The starting design is an 89-residue helical minibinder that lays its third and fourth helices across the strands and adjoining loops of a bacterial T9SS type A sorting domain-containing protein. All structures and effects described here are computed, and none has been confirmed by experiment.

Target: MPTNVNTSRSDMFDRINSTERRGGHGHATIPYNKYTMITKVTVRPNPFYTVLTLDVSCDSNRSIIVRMFNEGGKIVKMFSWYLVKGTNVTSINELSNLESGLFLLDIIDNEGAVLFSTKITKE

Starting design: VSKFFQLVFKKLLKLFSKYGGGDSEVFFEELEKLLPKLAKRLFKKGDEKEAEKFEEFFKQLLRFFKEFRENDGDYEEFKEFFKQFLKNQ

Co-folded model of the target and the binder:
């Protein structure tokens, strides 16, 4: 019977850990696989004033977390969203107290991997 | 849709107000104890779909709190973010 039952576990951890880095904007894109559960993301309007609409399509049921960063890299909105297969739509409200300017909106999974990222502007 | 999730919200706010000021290991310990008990309640009621959604919810909540602690947020910001979290359920 073959006795070669093991592959090095440290290779797996080295690959996972060596390239992931949080930098403040959603720039940690190491897409080793484009087949995520998310197939389309629309964030509107842009520029926005007091409300954003997120239209997210996915090919399976899954939870995501939406983050919104100001220019200083601070999260100013963050919520979880359980997506069902197909098209999902929600609104981010209560944005009038944010300063006008540039924001980053991204979507992460429960492990912190960035699935989508975009820049949006508040009037 | 969810009186149960509102109960969960109230319990989490109490836990955070007790232990969440600053960097408290006790908060994570208490949270990790609370989650399985709440999931068991859903399974006892026979709501297996809701229990699976609830387990996903708590995985997200753990990630949410890690992100929040890294964002150096305070109790009032926590309450605001978590209320938004519940509105999307």
């Amino acid at each position: 019977m073959p006795t070669n039952v093991n592959t090095s576990r440290s290779d797996m951890f080295d690959r996972i850990n060596s390239t992931e880095r949080r930098g403040g904007h959603g720039h940690a894109t190491i897409p080793y696989n484009k087949y995520t559960m998310i197939t389309k993301v629309t964030v509107r309007p842009n520029p926005f004033y007091t409300v954003l609409t997120l239209d997210v399509s996915c090919d399976s049921n899954r939870s995501i977390i939406v983050r919104m960063f100001n220019e200083g890299g601070k999260i100013v909105k963050m919520f979880s969203w359980y997506l069902v297969k197909g098209t999902n739509v929600t609104s981010i409200n209560e944005l009038s107290n944010l300063e006008s300017g540039l924001f980053l909106l991204d979507i992460i999974d429960n492990e912190g991997a960035v699935l989508f990222s975009t820049k949006i502007t508040k009037e | 849709v969810s009186k149960f999730f509102q109960l969960v919200f109230k319990k989490l706010l109490k836990l955070f107000s007790k232990y969440g000021g600053g960097d408290s290991e006790v908060f994570f310990e208490e949270l990790e104890k609370l989650l399985p008990k709440l999931a068991k309640r859903l399974f006892k009621k026979g709501d297996e779909k809701e229990a699976e959604k609830f387990e996903e919810f708590f995985k997200q909540l753990l990630r949410f709190f890690k992100e929040f602690r890294e964002n150096d947020g305070d109790y009032e910001e926590f309450k605001e973010f978590f209320k938004q979290f519940l509105k999307n359920q």

On helix 3, binder Arg63 lies against target Ile65, Ile108 and the Asn110 to Gly112 loop, while binder Glu67 forms a salt bridge with target Arg67. On helix 4, binder Phe81 covers target Ile75 through Lys77, and binder Glu77 pairs with target Lys74. This design is the first template. Each mutant is compared with the current template, and every swap is in the binder.

The first mutant takes Phe85 to Gln, replacing a helix 4 ring that rests on target Ser80. Assuming the binder acquires this swap, the complex is predicted to be far less stable. No reliable pose emerges. In this setting, the ring may provide packing that a flexible amide cannot replace.

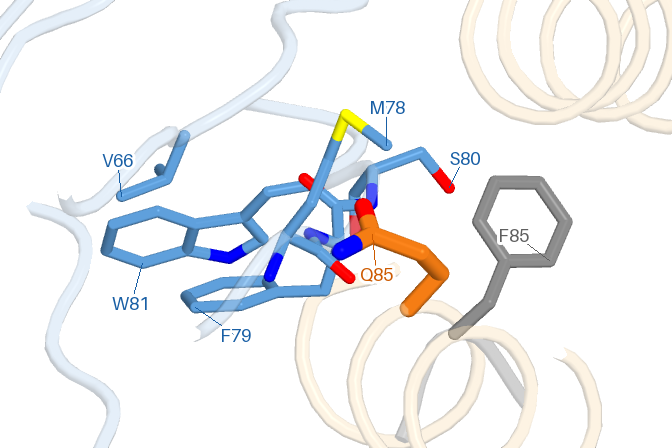
Phe85 to Gln near target Phe79, Ser80 and Trp81, with the old side chain gray, the new one orange and target residues blue. Dashes in these pictures mark polar contacts in a single prediction; a bond that most other predictions lack is treated as absent in the text.

Next comes Lys53 to Phe, at a helix 3 position with no steady target contact. The binder bearing it is predicted to underperform the template by a wide margin. Its placement is uncertain, and no lost contact explains the result, though an exposed ring may suit this surface less than a charged chain.

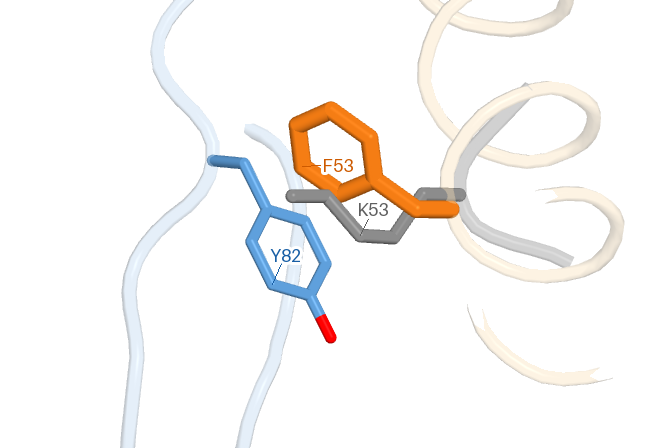
Lys53 to Phe beside target Tyr82.

Lys11 to Asp reverses a charge on helix 1, where the lysine has no lasting contact with the target. In its presence, predicted binding appears enhanced, and this mutant becomes the template. Asp11 makes no steady contact either, but the pose shifts: binder Asn88 meets target Trp81, and binder Gln60 loses its hydrogen bond to the backbone of target Ile64. The benefit is presumably indirect, perhaps through overall charge.

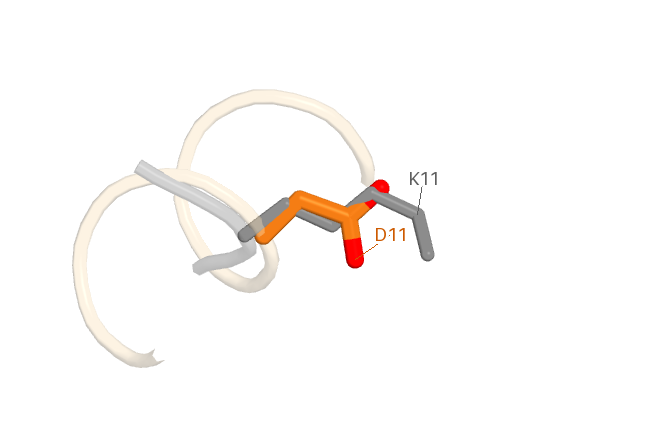
Lys11 to Asp, with no target residue near enough to draw.

Asn71 to Tyr alters a helix 3 residue that hydrogen-bonds with target Lys74 and the backbone of target Ile75, and also leans on Ile75. The swap makes predicted binding much weaker. The mutant finds no dependable pose, possibly because the bulky ring fits this loop less well than a compact amide.

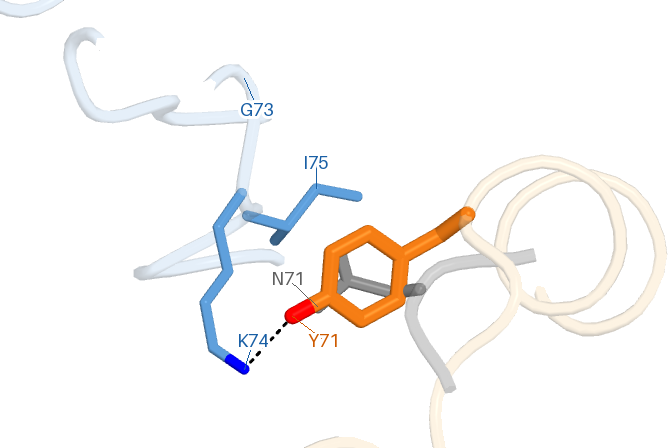
Asn71 to Tyr by target Gly73, Lys74 and Ile75.

One mutant combines Phe57 to His, Gln60 to Ala and Phe85 to Gln. In the template, Phe57 has no steady contact, Gln60 rests on target Ser63 and Ile65, and Phe85 lies against target Ile65, Phe79 and Ser80. On this prediction, the combination would make binding stronger, and all three swaps carry forward.

The pose shifts, bringing His57 and binder Lys53 and Glu56 onto target Tyr82. Ala60 only grazes the target, while Gln85 hydrogen-bonds to both the side chain and backbone of target Ser80. A smaller residue at 60 may let the helices settle where these contacts can form, but no single swap can be credited. Gln85 did poorly alone in the starting design, so its value seems to depend on its surroundings.

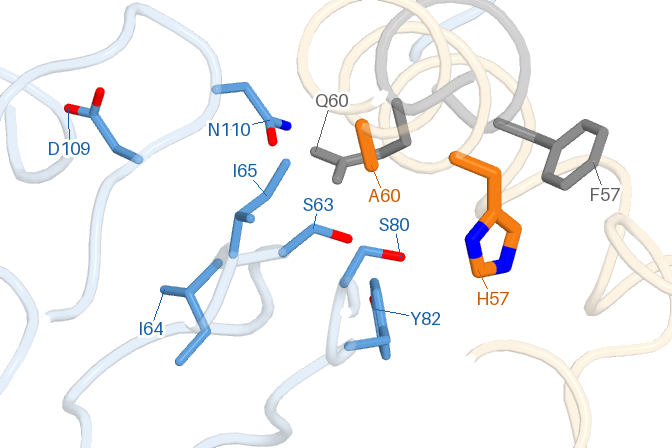
Gln60 to Ala and Phe57 to His among target Ser63, Ile65, Ser80 and Tyr82.

Asn71 to Tyr returns on this template, where the asparagine touches target Ile75 and bonds to its backbone. The mutant's predicted grip is looser than before. Tyr71 keeps the backbone bond and lies on target Lys74 and Ile75, but binder Glu67 loses its packing against target Arg67. Both attempts suggest that extra bulk here disturbs the fit.

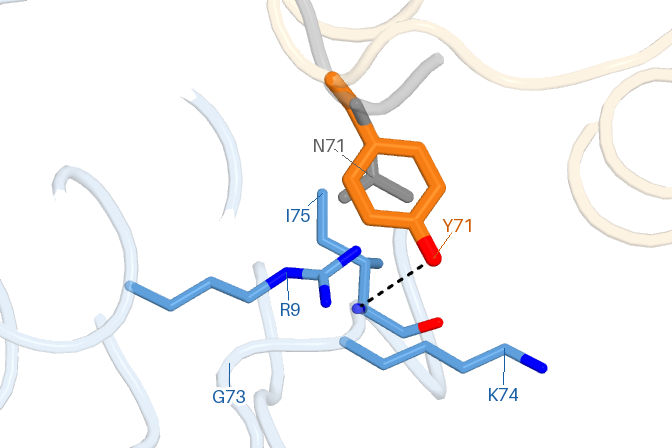
Asn71 to Tyr with target Arg9, Gly73, Lys74 and Ile75.

Phe64 to Asn replaces a helix 3 ring that sits on target Met78. With this swap, the modelled complex is far less stable. It has no convincing pose, probably because a short polar side chain covers this hydrophobic patch poorly.

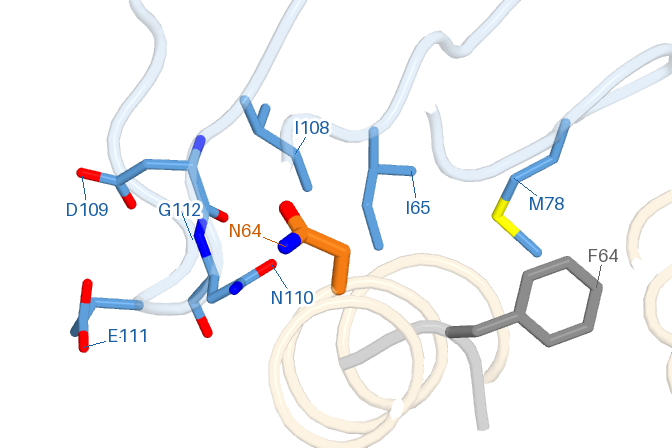
Phe64 to Asn near target Ile65, Met78 and Ile108.

Gln89 to Lys changes the binder's last residue, which hydrogen-bonds to the backbone of target Ser80. The binder bearing it is expected to underperform the template. Lys89 keeps that bond and adds contact with target Trp81, so the contacts do not explain the decline. The added positive charge may be unwelcome.

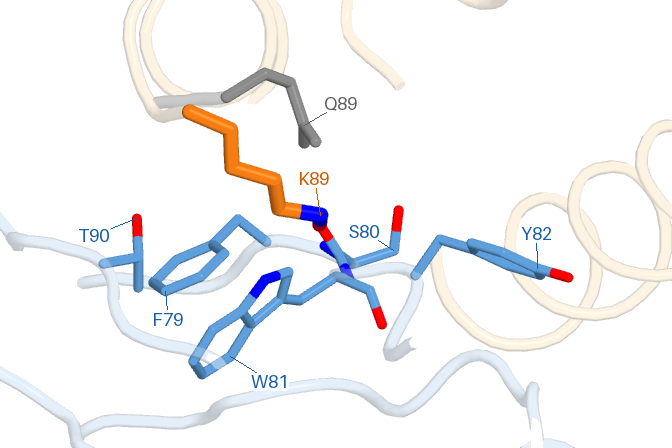
Gln89 to Lys beside target Phe79, Ser80 and Trp81.

Arg63 to Gly removes a side chain that spans target Ile65, Ile108 and Asn110 through Gly112, bonding to the backbones of Asn110 and Glu111. With glycine present, predicted binding appears greatly diminished. No trustworthy pose remains. The likely cost is the loss of both packing and hydrogen bonds, and glycine may also loosen the helix.

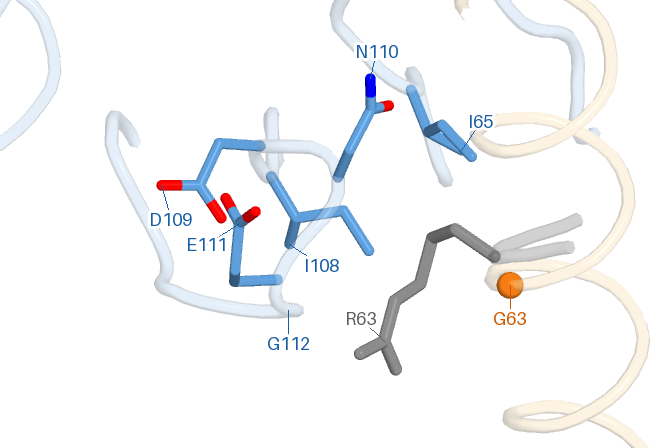
Arg63 to Gly by target Ile65, Ile108 and the Asn110 to Gly112 loop.

Ala60 to Asn enlarges a residue that just brushes target Ser63, Ile65, Ser80 and Asn110. This makes computed binding much weaker. Asn60 hydrogen-bonds to target Ser80 and the backbone of target Ile64, but the pose moves. Binder Glu56 loses target Tyr82 and its bond to Asn110, and binder Gln85 loses a bond to Ser80. An amide here, like the original glutamine, seems to make its own contacts at its neighbours' expense.

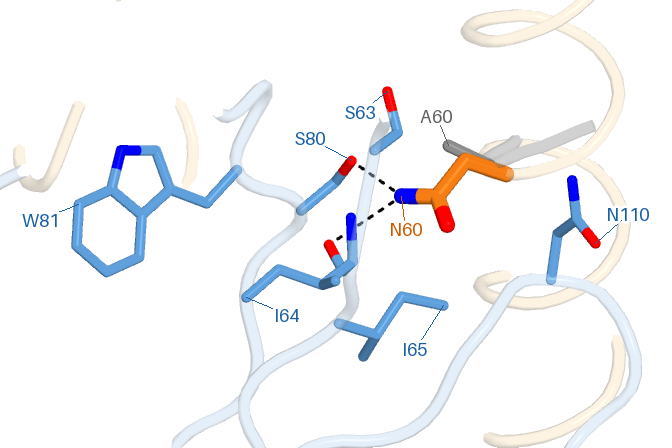
Ala60 to Asn among target Ser63, Ile64, Ile65 and Ser80.

Glu55 to Val affects a helix 3 residue without a consistent target contact. On this prediction, the swap would make binding far weaker. The pose is unresolved and the contacts offer no explanation, although valine is a poorer helix former and removes a negative charge.

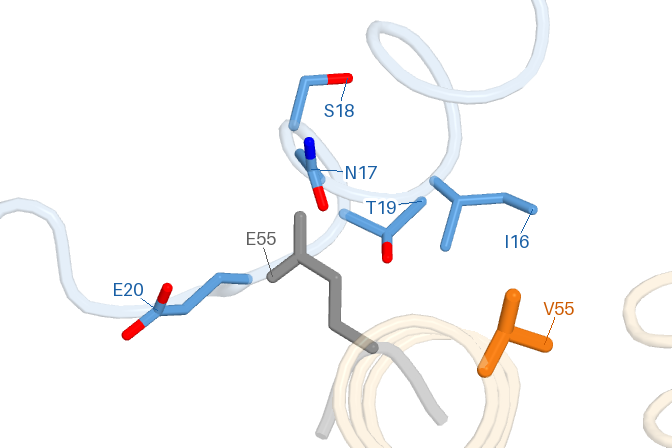
Glu55 to Val near target Ile16, Asn17 and Glu20.

Phe64 to Met revisits the ring resting on target Met78. This mutant's modelled grip is tighter than before, and it becomes the template. Met64 keeps that contact and also reaches target Ile65, Phe79 and Ser80. Taken with the asparagine result, this suggests a site that needs hydrophobic bulk, with a flexible chain following the surface better than a rigid ring.

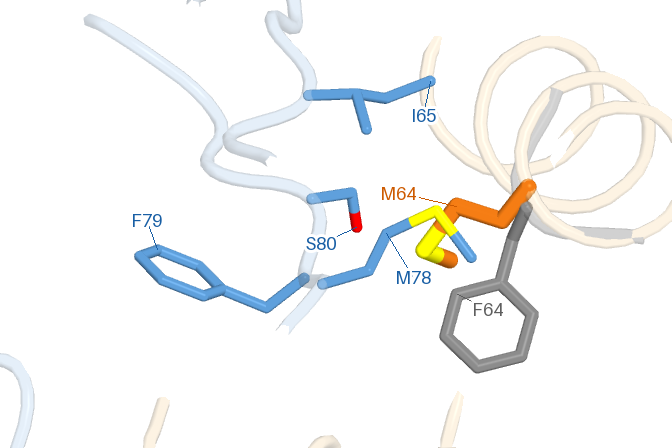
Phe64 to Met against target Ile65, Met78, Phe79 and Ser80.

Arg63 to Lys keeps the charge of the residue that lies on target Ile65 and Ile108 and bonds to the Asn110 and Glu111 backbones. Assuming the binder acquires it, the complex is expected to be less stable. Lys63 still touches Ile65, Ile108 and Asn110, but no longer makes the backbone bonds. The loss is milder than with glycine, which suggests that the long chain and the guanidinium group each contribute.

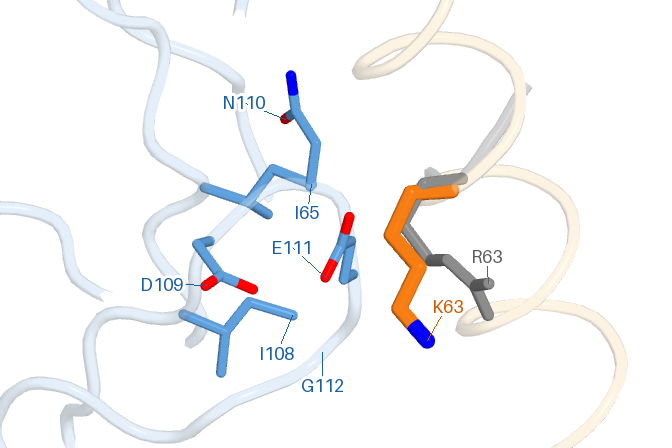
Arg63 to Lys beside target Ile65, Ile108, Asn110 and Glu111.

Lys66 to Asp reverses the charge of a helix 3 residue with no stable target contact. The binder bearing it is predicted to outperform the template and takes its place. Asp66 forms a salt bridge with target Arg9, and binder Leu62 now meets target Phe13, though binder Asn71 gives up some loop contacts. Replacing likely repulsion with attraction probably draws this target helix into the interface.

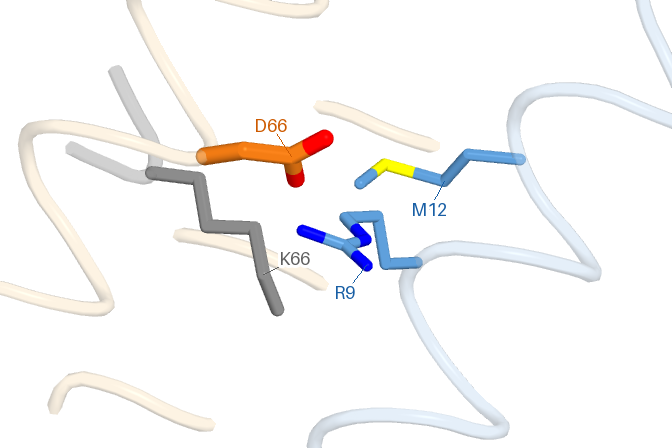
Lys66 to Asp with target Arg9 and Met12.

Glu50 to Leu changes another helix 3 residue that does not steadily touch the target. In its presence, modelled binding appears sharply diminished. Leu50 makes no steady contact either, while on helix 4, Gln84 loses its bond to target Lys77 and Gln85 leaves target Phe79. The cause is unclear, but exposing a hydrophobic group and losing an acid may both matter.

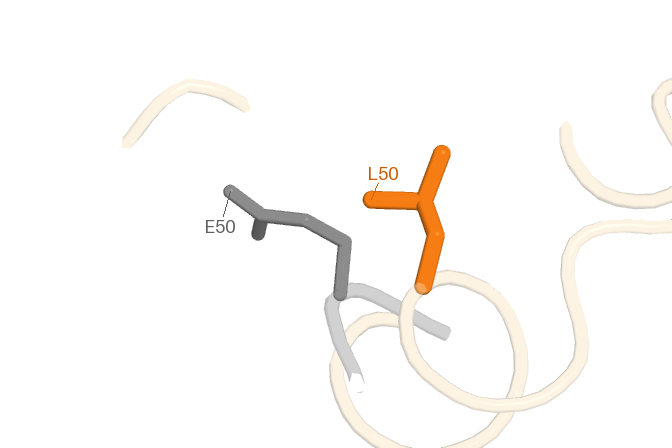
Glu50 to Leu, with no target residue within drawing range.

Glu70 to Lys reverses a helix 3 charge that lightly touches target Arg9. It makes predicted binding much weaker. Lys70 finds no steady partner, the pose shifts, and binder Asp66 and Leu62 lose target Arg9 and Phe13. The lysine plausibly repels Arg9, undoing the neighbouring salt bridge.

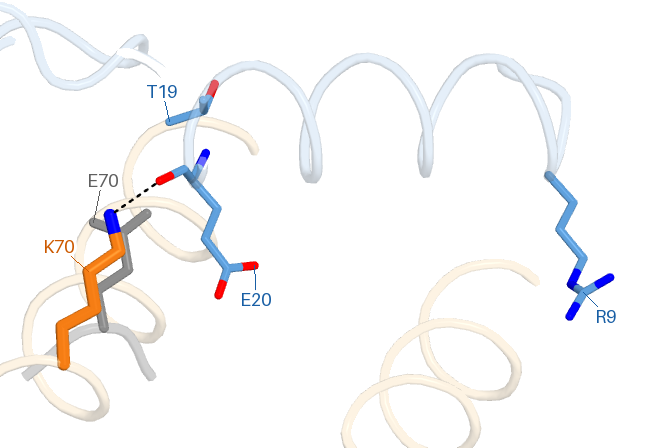
Glu70 to Lys near target Arg9, Thr19 and Glu20.

The best design overall carries Lys11 to Asp, Phe57 to His, Gln60 to Ala, Phe64 to Met, Lys66 to Asp and Phe85 to Gln. It is predicted to bind far better than the start, with a confidently modelled interface.

Final design: VSKFFQLVFKDLLKLFSKYGGGDSEVFFEELEKLLPKLAKRLFKKGDEKEAEKFEEHFKALLRMFDEFRENDGDYEEFKEFFKQQLKNQ

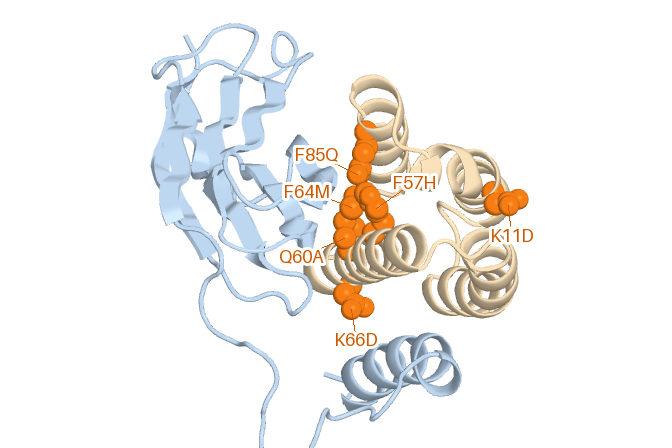
The final complex, with the target pale blue, the binder pale orange and the changed side chains as orange spheres.

For this target, the predictions favor a helix 3 with arginine at 63 to bond to the backbone of target Asn110 and Glu111, and a flexible hydrophobic residue at 64 over target Ile65 and Met78. They favor acids at 66 and 70 near target Arg9, a small residue at 60 and a compact amide at 71. His57 on target Tyr82 and Gln85 on target Ser80 are supported only as a set with Ala60. Binder Glu67, Glu77 and Phe81 keep their contacts with target Arg67, Lys74 and Ile75 through Lys77, but were never varied.

The predictions argue against bulk at 71, a short polar residue at 64, added positive charge at 70 or 89, and hydrophobic replacements for the charged residues at 50, 53 and 55. They also discourage judging a swap by its new contacts alone, since these can come at the cost of the surrounding fit.